Interviewer: What chemical problem does this site pose?

Designer: The target is a peptidase S24/S26 domain protein from Burkholderiales. Its site mixes a greasy, proline-rich stretch (P85 to P91) with exposed strand backbone around I114 and G118, plus scattered charges: E37, R90, R112 and E120. A binder has to cover the grease, satisfy the backbone's polar groups and respect the charges. Everything we discuss, poses and rankings alike, is computed; nobody has measured any binding.

Interviewer: Here are the two chains, each numbered sequentially; the binder is a nanobody.

Target: MFGLGAPSPFDRNVVPAEIGRRKIPVISYVQAGRMTEMRTPFSPSDVFEYLMTDLDLSDRAFALEIRGKSMEPEFREGDHAIFEPAVPARPGDYVVAKNGGDEATFKKYRPRGISATGQEIFELSPLNDDFPTLRSDTQQLTVIAVLVEHRRYIRR
Starting binder: QVQLVESGGGLVQAGGSLTLSCVASGRTFIINTMGWFRQAPGKEREFVAAISTSSGYTNYADSVKGRFTISRDDAKNTVYLQMNSLKPEETAVYYCAARDWDNLGSGNNPYAYWGQGTQVTVSS

Predicted starting complex, target first:
């Protein structure tokens, strides 16, 4: 590039971006569901691709490709989402969780109370009203990770 | 790791009051819920009260509702148990406990961190 360090004579509506510092593996929903078993459930051969991010994430961070319509309109099939297991969910966060099936699910976290034994009661809510809400007191639910980055692709 | 330190226990007359405190230290940002449990001699440990650090919801054992109040000071990472109208049968070691979000027990994992306990003695 000619003129190294030369300022643009036009507007400054963009700034140089910092190169992403971390590779985040894109994995399957089955692999994400296995993370509740106290170790990384996948090998490098299980990674579909890597996303680069400038976020300071733990070594256990991962990405999923959004599938299905339960989180429309905010999250559309084919988007990527990056998740961090090492941070607690807050009311209204989006989470990856396991509900006893083989695969993880992606939903909105909504705390609802404390049980008589001191356990948190929460819901995992779809954004799409055509899909059911799951409750932690009617089925076993485990929050795996919290959404930290969402990528919508204008052209794929 | 998280450490929990209780204080405020002691001897009190029946009908009296005590305030217990529990200070959390270490990686406190991972804590989801803090609670109080108690264990009388020869009895199983039982739930007393809990507060969610993320939502502020509380709950109490039926035996203490209306007399005990749990509260939290986020800036100090401290949970309080105000115990009023104490009864002799509430004599026990009171334990502070915390549940976290790590992936070894994410979501509904059991309380993983425990204090050493503080003795409460209610004399008749």
């Amino acid at each position: 590039m000619f003129g190294l360090g030369a300022p643009s004579p036009f507007d400054r509506n963009v700034v140089p971006a910092e190169i992403g510092r971390r590779k985040i593996p894109v994995i399957s929903y089955v692999q994400a569901g296995r993370m509740t078993e106290m170790r990384t459930p996948f090998s490098p051969s299980d990674v579909f691709e890597y996303l680069m991010t400038d976020l300071d994430l733990s070594d256990r961070a991962f990405a999923l490709e959004i599938r299905g319509k339960s989180m429309e309109p905010e999250f559309r099939e084919g988007d990527h989402a990056i998740f961090e297991p090492a941070v607690p969910a807050r009311p209204g966060d989006y989470v990856v969780a396991k509900n006893g099936g083989d695969e993880a699910t992606f939903k909105k976290y909504r705390p609802r109370g404390i049980s008589a034994t001191g356990q948190e009661i929460f819901e995992l809510s779809p954004l799409n009203d055509d899909f059911p809400t799951l409750r932690s007191d009617t089925q076993q639910l485990t929050v795996i990770a919290v959404l930290v980055e969402h990528r919508r692709y204008i052209r794929r | 790791q998280v450490q929990l330190v209780e204080s405020g226990g002691g001897l009190v007359q029946a009908g009296g009051s005590l305030t217990l405190s529990c200070v959390a230290s270490g990686r406190t940002f991972i804590i989801n819920t803090m609670g109080w449990f108690r264990q009388a001699p020869g009895k199983e440990r039982e739930f007393v009260a809990a507060i969610s650090t993320s939502s502020g919801y509380t709950n109490y054992a039926d035996s203490v509702k209306g007399r005990f109040t749990i509260s939290r000071d986020d800036a100090k990472n401290t949970v309080y148990l105000q115990m009023n109208s104490l009864k002799p049968e509430e004599t026990a070691v009171y334990y502070c406990a915390a549940r976290d979000w790590d992936n070894l027990g994410s979501g509904n994992n059991p309380y993983a961190y425990w204090g050493q306990g503080t003795q409460v003695t209610v004399s008749s």

Interviewer: The first round combines A50->P, S52->R, S106->L and G107->N. What do the old residues do?

Designer: Little. A50 grazes I114 and G118, S52 grazes I114, S106 brushes T142 and V143, and G107 has no lasting contact. The combination ranks far worse than the start, which remains the running best. The model no longer settles on a reliable placement, so there are no new contacts to read. One guess is that proline and arginine, stiff and bulky respectively, disturb a closely fitted CDR2.

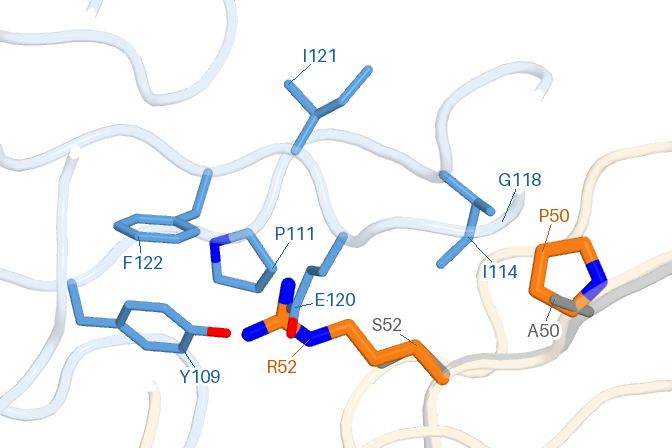
S52->R and A50->P near target residues P111, I114 and G118, with old side chains gray, new ones orange and the target's residues blue. These views use one predicted model apiece and draw its polar contacts as dashes; the text follows the consensus of the predictions, so the two can differ.

Interviewer: Next is a single swap in CDR3, D102->P.

Designer: D102 has no steady partner on the target. With proline there, predicted affinity rises by a large margin, and P102 joins the running best. It rests on T142 as the pose shifts. Nearby, the N103 side chain now hydrogen-bonds to the backbone of P85 and sits against I144, while L104 covers A86. Removing a charge and stiffening the loop probably helps.

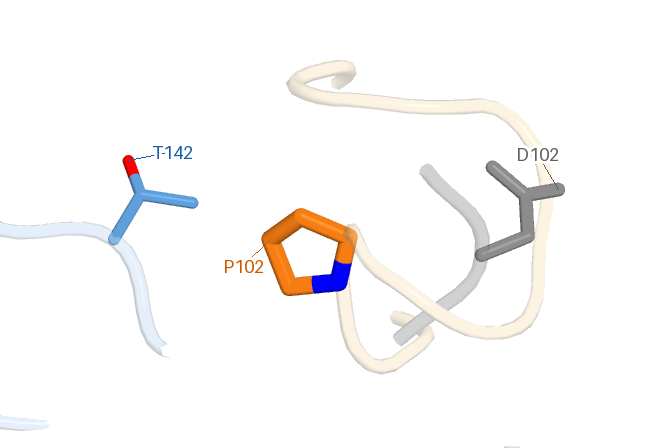
D102->P beside target residue T142, with the old binder laid onto the new pose.

Interviewer: Then Y57->L, W101->G, N103->T and L104->P together?

Designer: These replace working residues. Y57 covers P111, R112 and G113; W101 covers P88, A89 and the target's Y109; N103's side chain bonds to the backbone of P85 and I144; L104 lies on A86, V87 and P88. The set is predicted to impair binding severely, so it is dropped. No trustworthy pose emerges. Losing so much side chain at once is a plausible cause, but the round can't say which loss matters most.

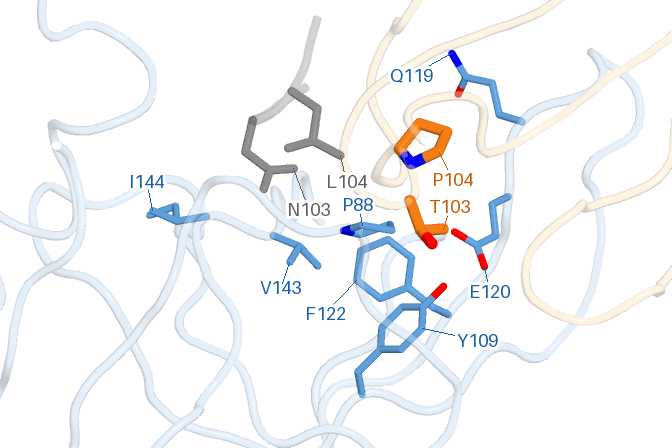
N103->T and L104->P near target residues P88, Y109, V143 and I144, with the variant laid onto the earlier design's pose.

Interviewer: What about Y57->W alone, one large aromatic for another?

Designer: Y57 is the CDR2 residue lying over P111, R112 and G113. The tryptophan version ranks worse, and Y57 stays. W57 keeps R112 and G113 but loses P111. Its extra bulk may simply fit less well.

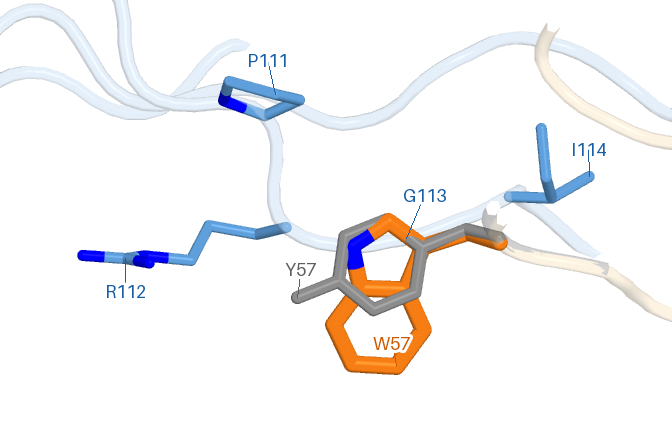
Y57->W beside target residues P111, R112, G113 and I114.

Interviewer: The next round joins S54->A, P102->L and P110->T.

Designer: P102 rests on T142; S54 and P110 make only glancing contacts, S54 with several residues including P91 and E120, P110 with Q119. Predicted affinity falls, and the running best is unchanged. The pose moves: L102 only skims P85, N103 loses its bond to the P85 backbone, and L104 leaves A86 and V87. Flexible leucine may not hold the loop as proline does, though three swaps share the blame.

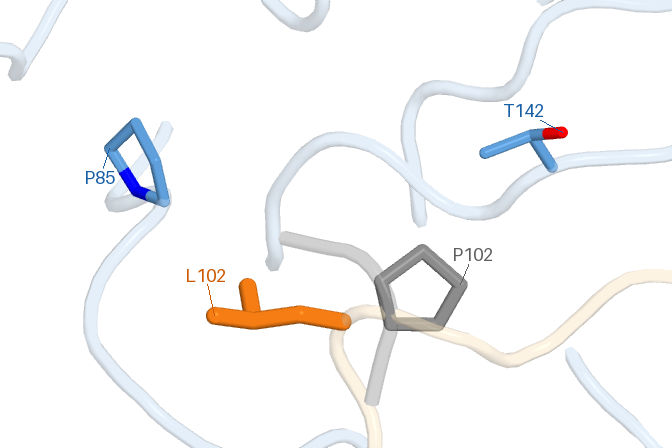
P102->L near target residues P85 and T142.

Interviewer: Now S55->Y, W101->A and G107->R. Isn't W101 a major contact?

Designer: It is, covering P88, A89 and the target's Y109. S55 touches P111, and G107 touches nothing steadily. Even so, the trio ranks better and becomes the running best. Y55 reaches both P91 and P111, A101 keeps only P88, and R107 brushes E37. F29's backbone also gains a hydrogen bond to R90. A larger aromatic over two prolines is a reasonable explanation, but the swaps aren't separated.

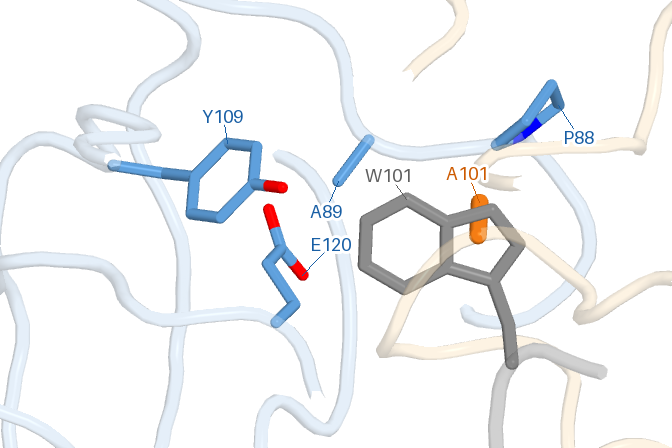
W101->A near target residues P88, A89, Y109 and E120.

Interviewer: Next come F29->D, I51->V, R99->L and D100->L.

Designer: F29 bonds to R90 through its backbone, I51 grazes I114, R99 skims G118, Q119 and E120, and D100 touches nothing steadily. Together the four are predicted to improve binding, and all are carried forward. D29 keeps the backbone bond, while V51 and L99 graze what their predecessors did. The one clear gain is N32's side chain bonding to E120. That is too little to explain which swap helps.

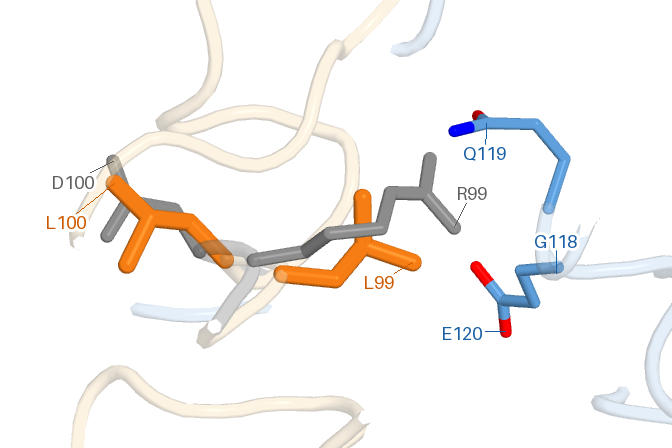
R99->L and D100->L near target residues G118, Q119 and E120.

Interviewer: And D29->R, S52->T, L99->G and N103->R?

Designer: D29's backbone holds R90; S52 and L99 make light contacts. N103 is busier: its side chain bonds to the backbone of P85, V87 and A89, and it also lies against V143 and I144. The round ranks far worse, so the running best stands. T52 gains I114, but R29 only grazes P88, G99 touches nothing, and R103 merely brushes T142 and V143 in a shifted pose. A long, charged arginine seems a poor stand-in for compact asparagine, though the other swaps may contribute.

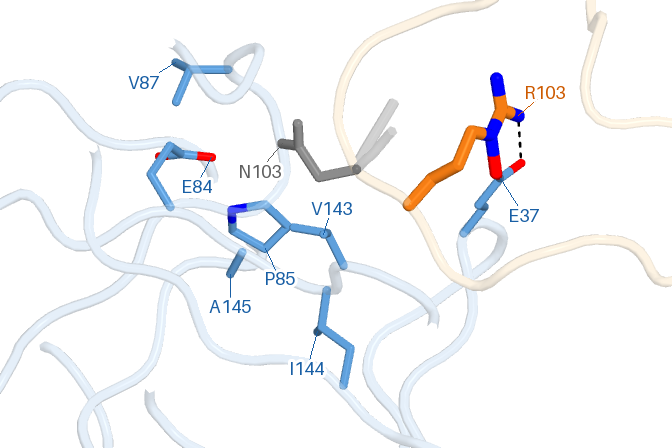
N103->R near target residues E37, P85, V87, V143 and I144.

Interviewer: This round puts tryptophan back: A101->W, with P102->F and R107->H.

Designer: A101 sits on P88, P102 on A89, Y109 and V143 of the target, and R107 brushes T36 and E37. Predicted affinity falls steeply, and none of the three is kept. W101 does regain P88, A89 and Y109, but F102 swings to E37, H107 moves to Q140, and N103 loses its bonds to the P85 and V87 backbone. Two neighbouring bulky aromatics probably crowd the loop.

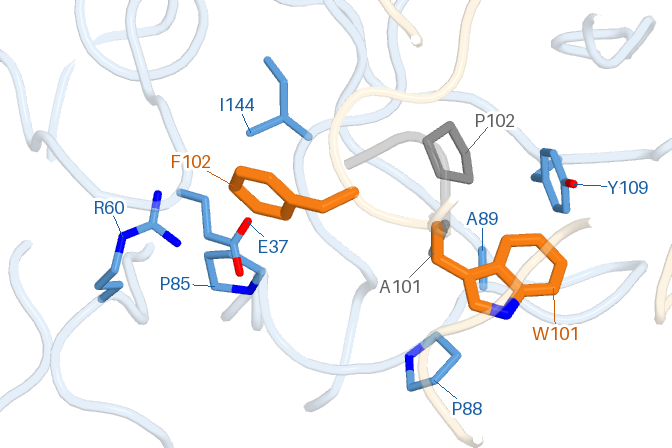
P102->F and A101->W near target residues E37, P88, A89 and Y109, with the old binder laid onto the new pose.

Interviewer: Next, D29->A, N32->R, L104->W and N109->Y.

Designer: D29's backbone bonds to R90, N32's side chain to the target's Y109 and E120; L104 covers A86 and P88, and N109 grazes Q119. The combination ranks far lower than the running best, which holds. W104 keeps L104's contacts. A29 and the binder's new Y109 touch nothing steadily, while R32 bonds to the A89 backbone and lies against R90. Placing two positive charges together there is a likely cost.

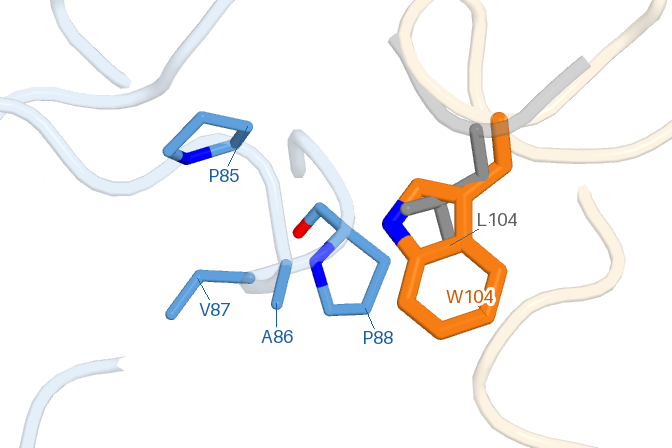
L104->W beside target residues P85, A86, V87 and P88.

Interviewer: Then S52->I, Y55->Q and L104->G?

Designer: S52 grazes I114, Y55 covers P91 and P111, and L104 covers A86 and P88. This set is predicted to impair binding badly and goes no further. I52 gains G113 and I114, but Q55 keeps only P111, and G104 has just a backbone-to-backbone hydrogen bond with P85. Glycine offers no side chain to cover the grease, which may be part of the trouble.

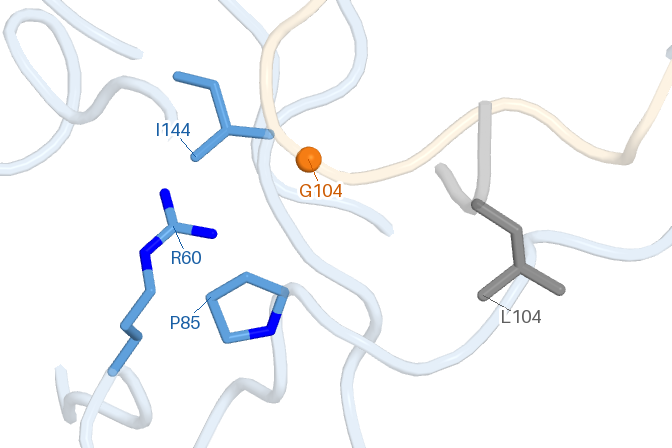
L104->G near target residues R60, P85 and I144, with the old binder laid onto the new pose.

Interviewer: Position 57 returns, alone: Y57->L.

Designer: Y57 now covers P111, R112, G113 and I114. With leucine the design ranks about level, so tyrosine stays by default. L57 keeps R112 and G113 and gives up the other two. A smaller greasy side chain apparently serves about as well.

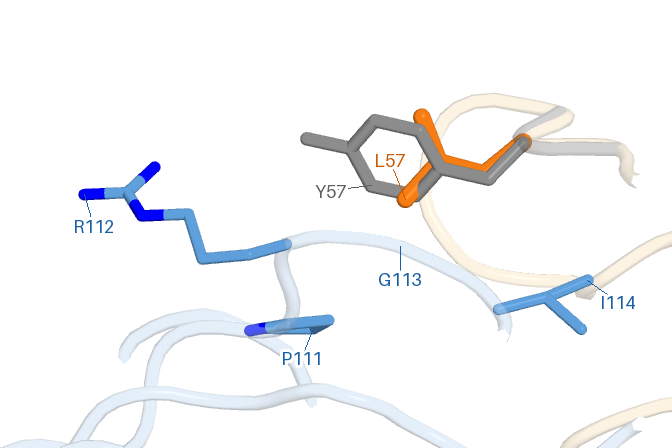
Y57->L beside target residues P111, R112, G113 and I114.

Interviewer: And N103->L, also alone?

Designer: N103 still makes its three side-chain bonds to the backbone of P85, V87 and A89, and touches V143 and I144. The swap ranks far worse, and asparagine remains. L103 sits on P88 instead, while L104 leaves A86 for M35 and T36. Leucine's side chain can't hydrogen-bond, so the strand's polar backbone probably goes unsatisfied.

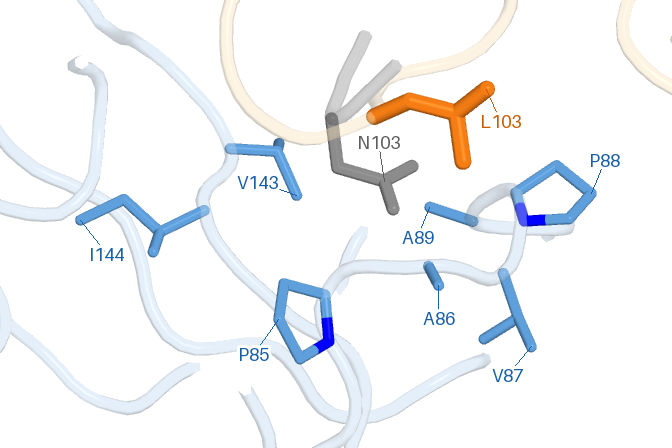
N103->L near target residues P85, V87, A89, V143 and I144.

Interviewer: Next is P102->A, N103->D, N108->W and Y111->G.

Designer: P102 and N103 have the contacts already described. N108's side chain bonds to Q140; Y111's bonds to the G118 backbone and covers that glycine. Predicted affinity drops sharply, leaving the running best in place. A102 only grazes P85 and V143, D103 and G111 touch nothing steadily, and W108 takes over the contacts with G118. Losing side-chain hydrogen bonds at 103 and 111 is a likely factor, but the shares are unknown.

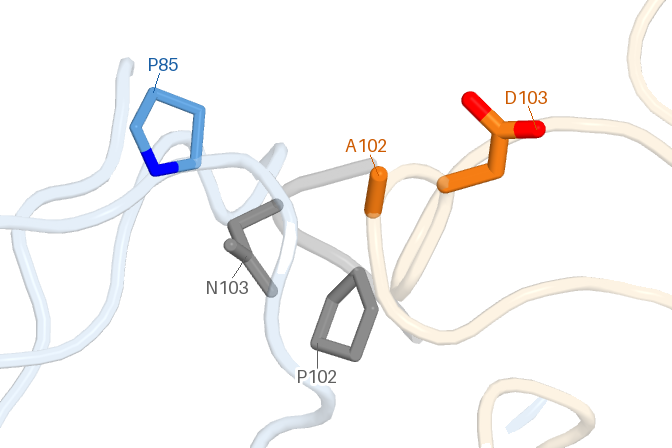
N103->D and P102->A near target residue P85, with the old binder laid onto the new pose.

Interviewer: And D29->E, N32->K and N109->K?

Designer: D29's backbone bonds to R90, N32's side chain to the target's Y109 and E120, and N109 grazes Q119. The trio ranks worse, and the running best survives. E29 only brushes P88, K109 touches nothing steadily, and K32 lies against P111 and E120. Opposite charges should attract at E120, but that apparently doesn't repay the lost hydrogen bonds.

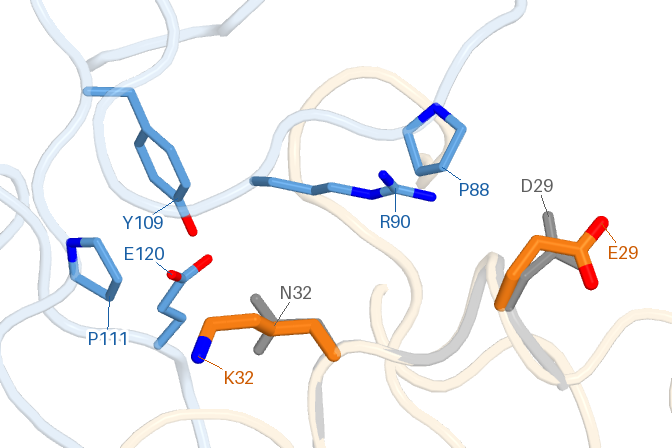
N32->K and D29->E near target residues P88, R90, Y109, P111 and E120.

Interviewer: So where does the design end up?

Designer: The best overall is the design from the F29->D, I51->V, R99->L and D100->L round, which also carries D102->P, S55->Y, W101->A and G107->R. It is predicted to bind far better than the start.

Final binder: QVQLVESGGGLVQAGGSLTLSCVASGRTDIINTMGWFRQAPGKEREFVAAVSTSYGYTNYADSVKGRFTISRDDAKNTVYLQMNSLKPEETAVYYCAALLAPNLGSRNNPYAYWGQGTQVTVSS

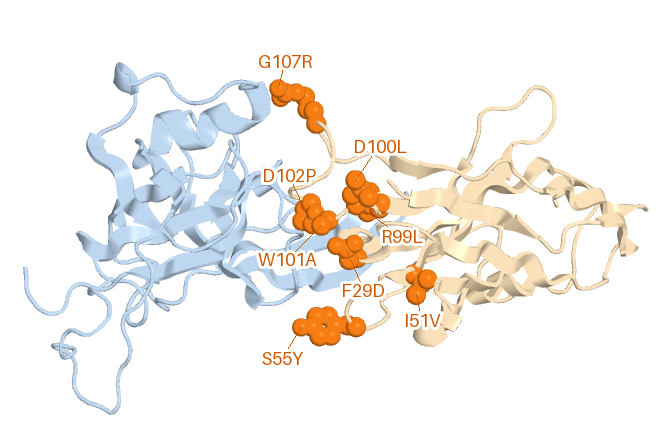
The whole final complex, with the target pale blue, the binder pale orange and the side chains that differ from the start as orange spheres.

Interviewer: What does this target want from a binder?

Designer: The predictions favor a compact, polar asparagine at 103, bonding to the backbone of P85, V87 and A89; leucine alone there costs a great deal. They favor proline at 102, where replacing aspartate brings a large gain by itself. Position 57 accepts tyrosine or leucine, but tryptophan looks too big. Other lessons are less certain because swaps came together: tyrosine at 55 over P91 and P111, small alanine at 101, leucine at 104 on A86 and P88, asparagine at 32 for Y109 and E120, and tyrosine at 111 for G118. F47 and N59 also contact the target, but no swap tests them. What to avoid is bulk crowded into CDR3, positive charge beside R90, and trading N103's hydrogen bonds for grease or charge.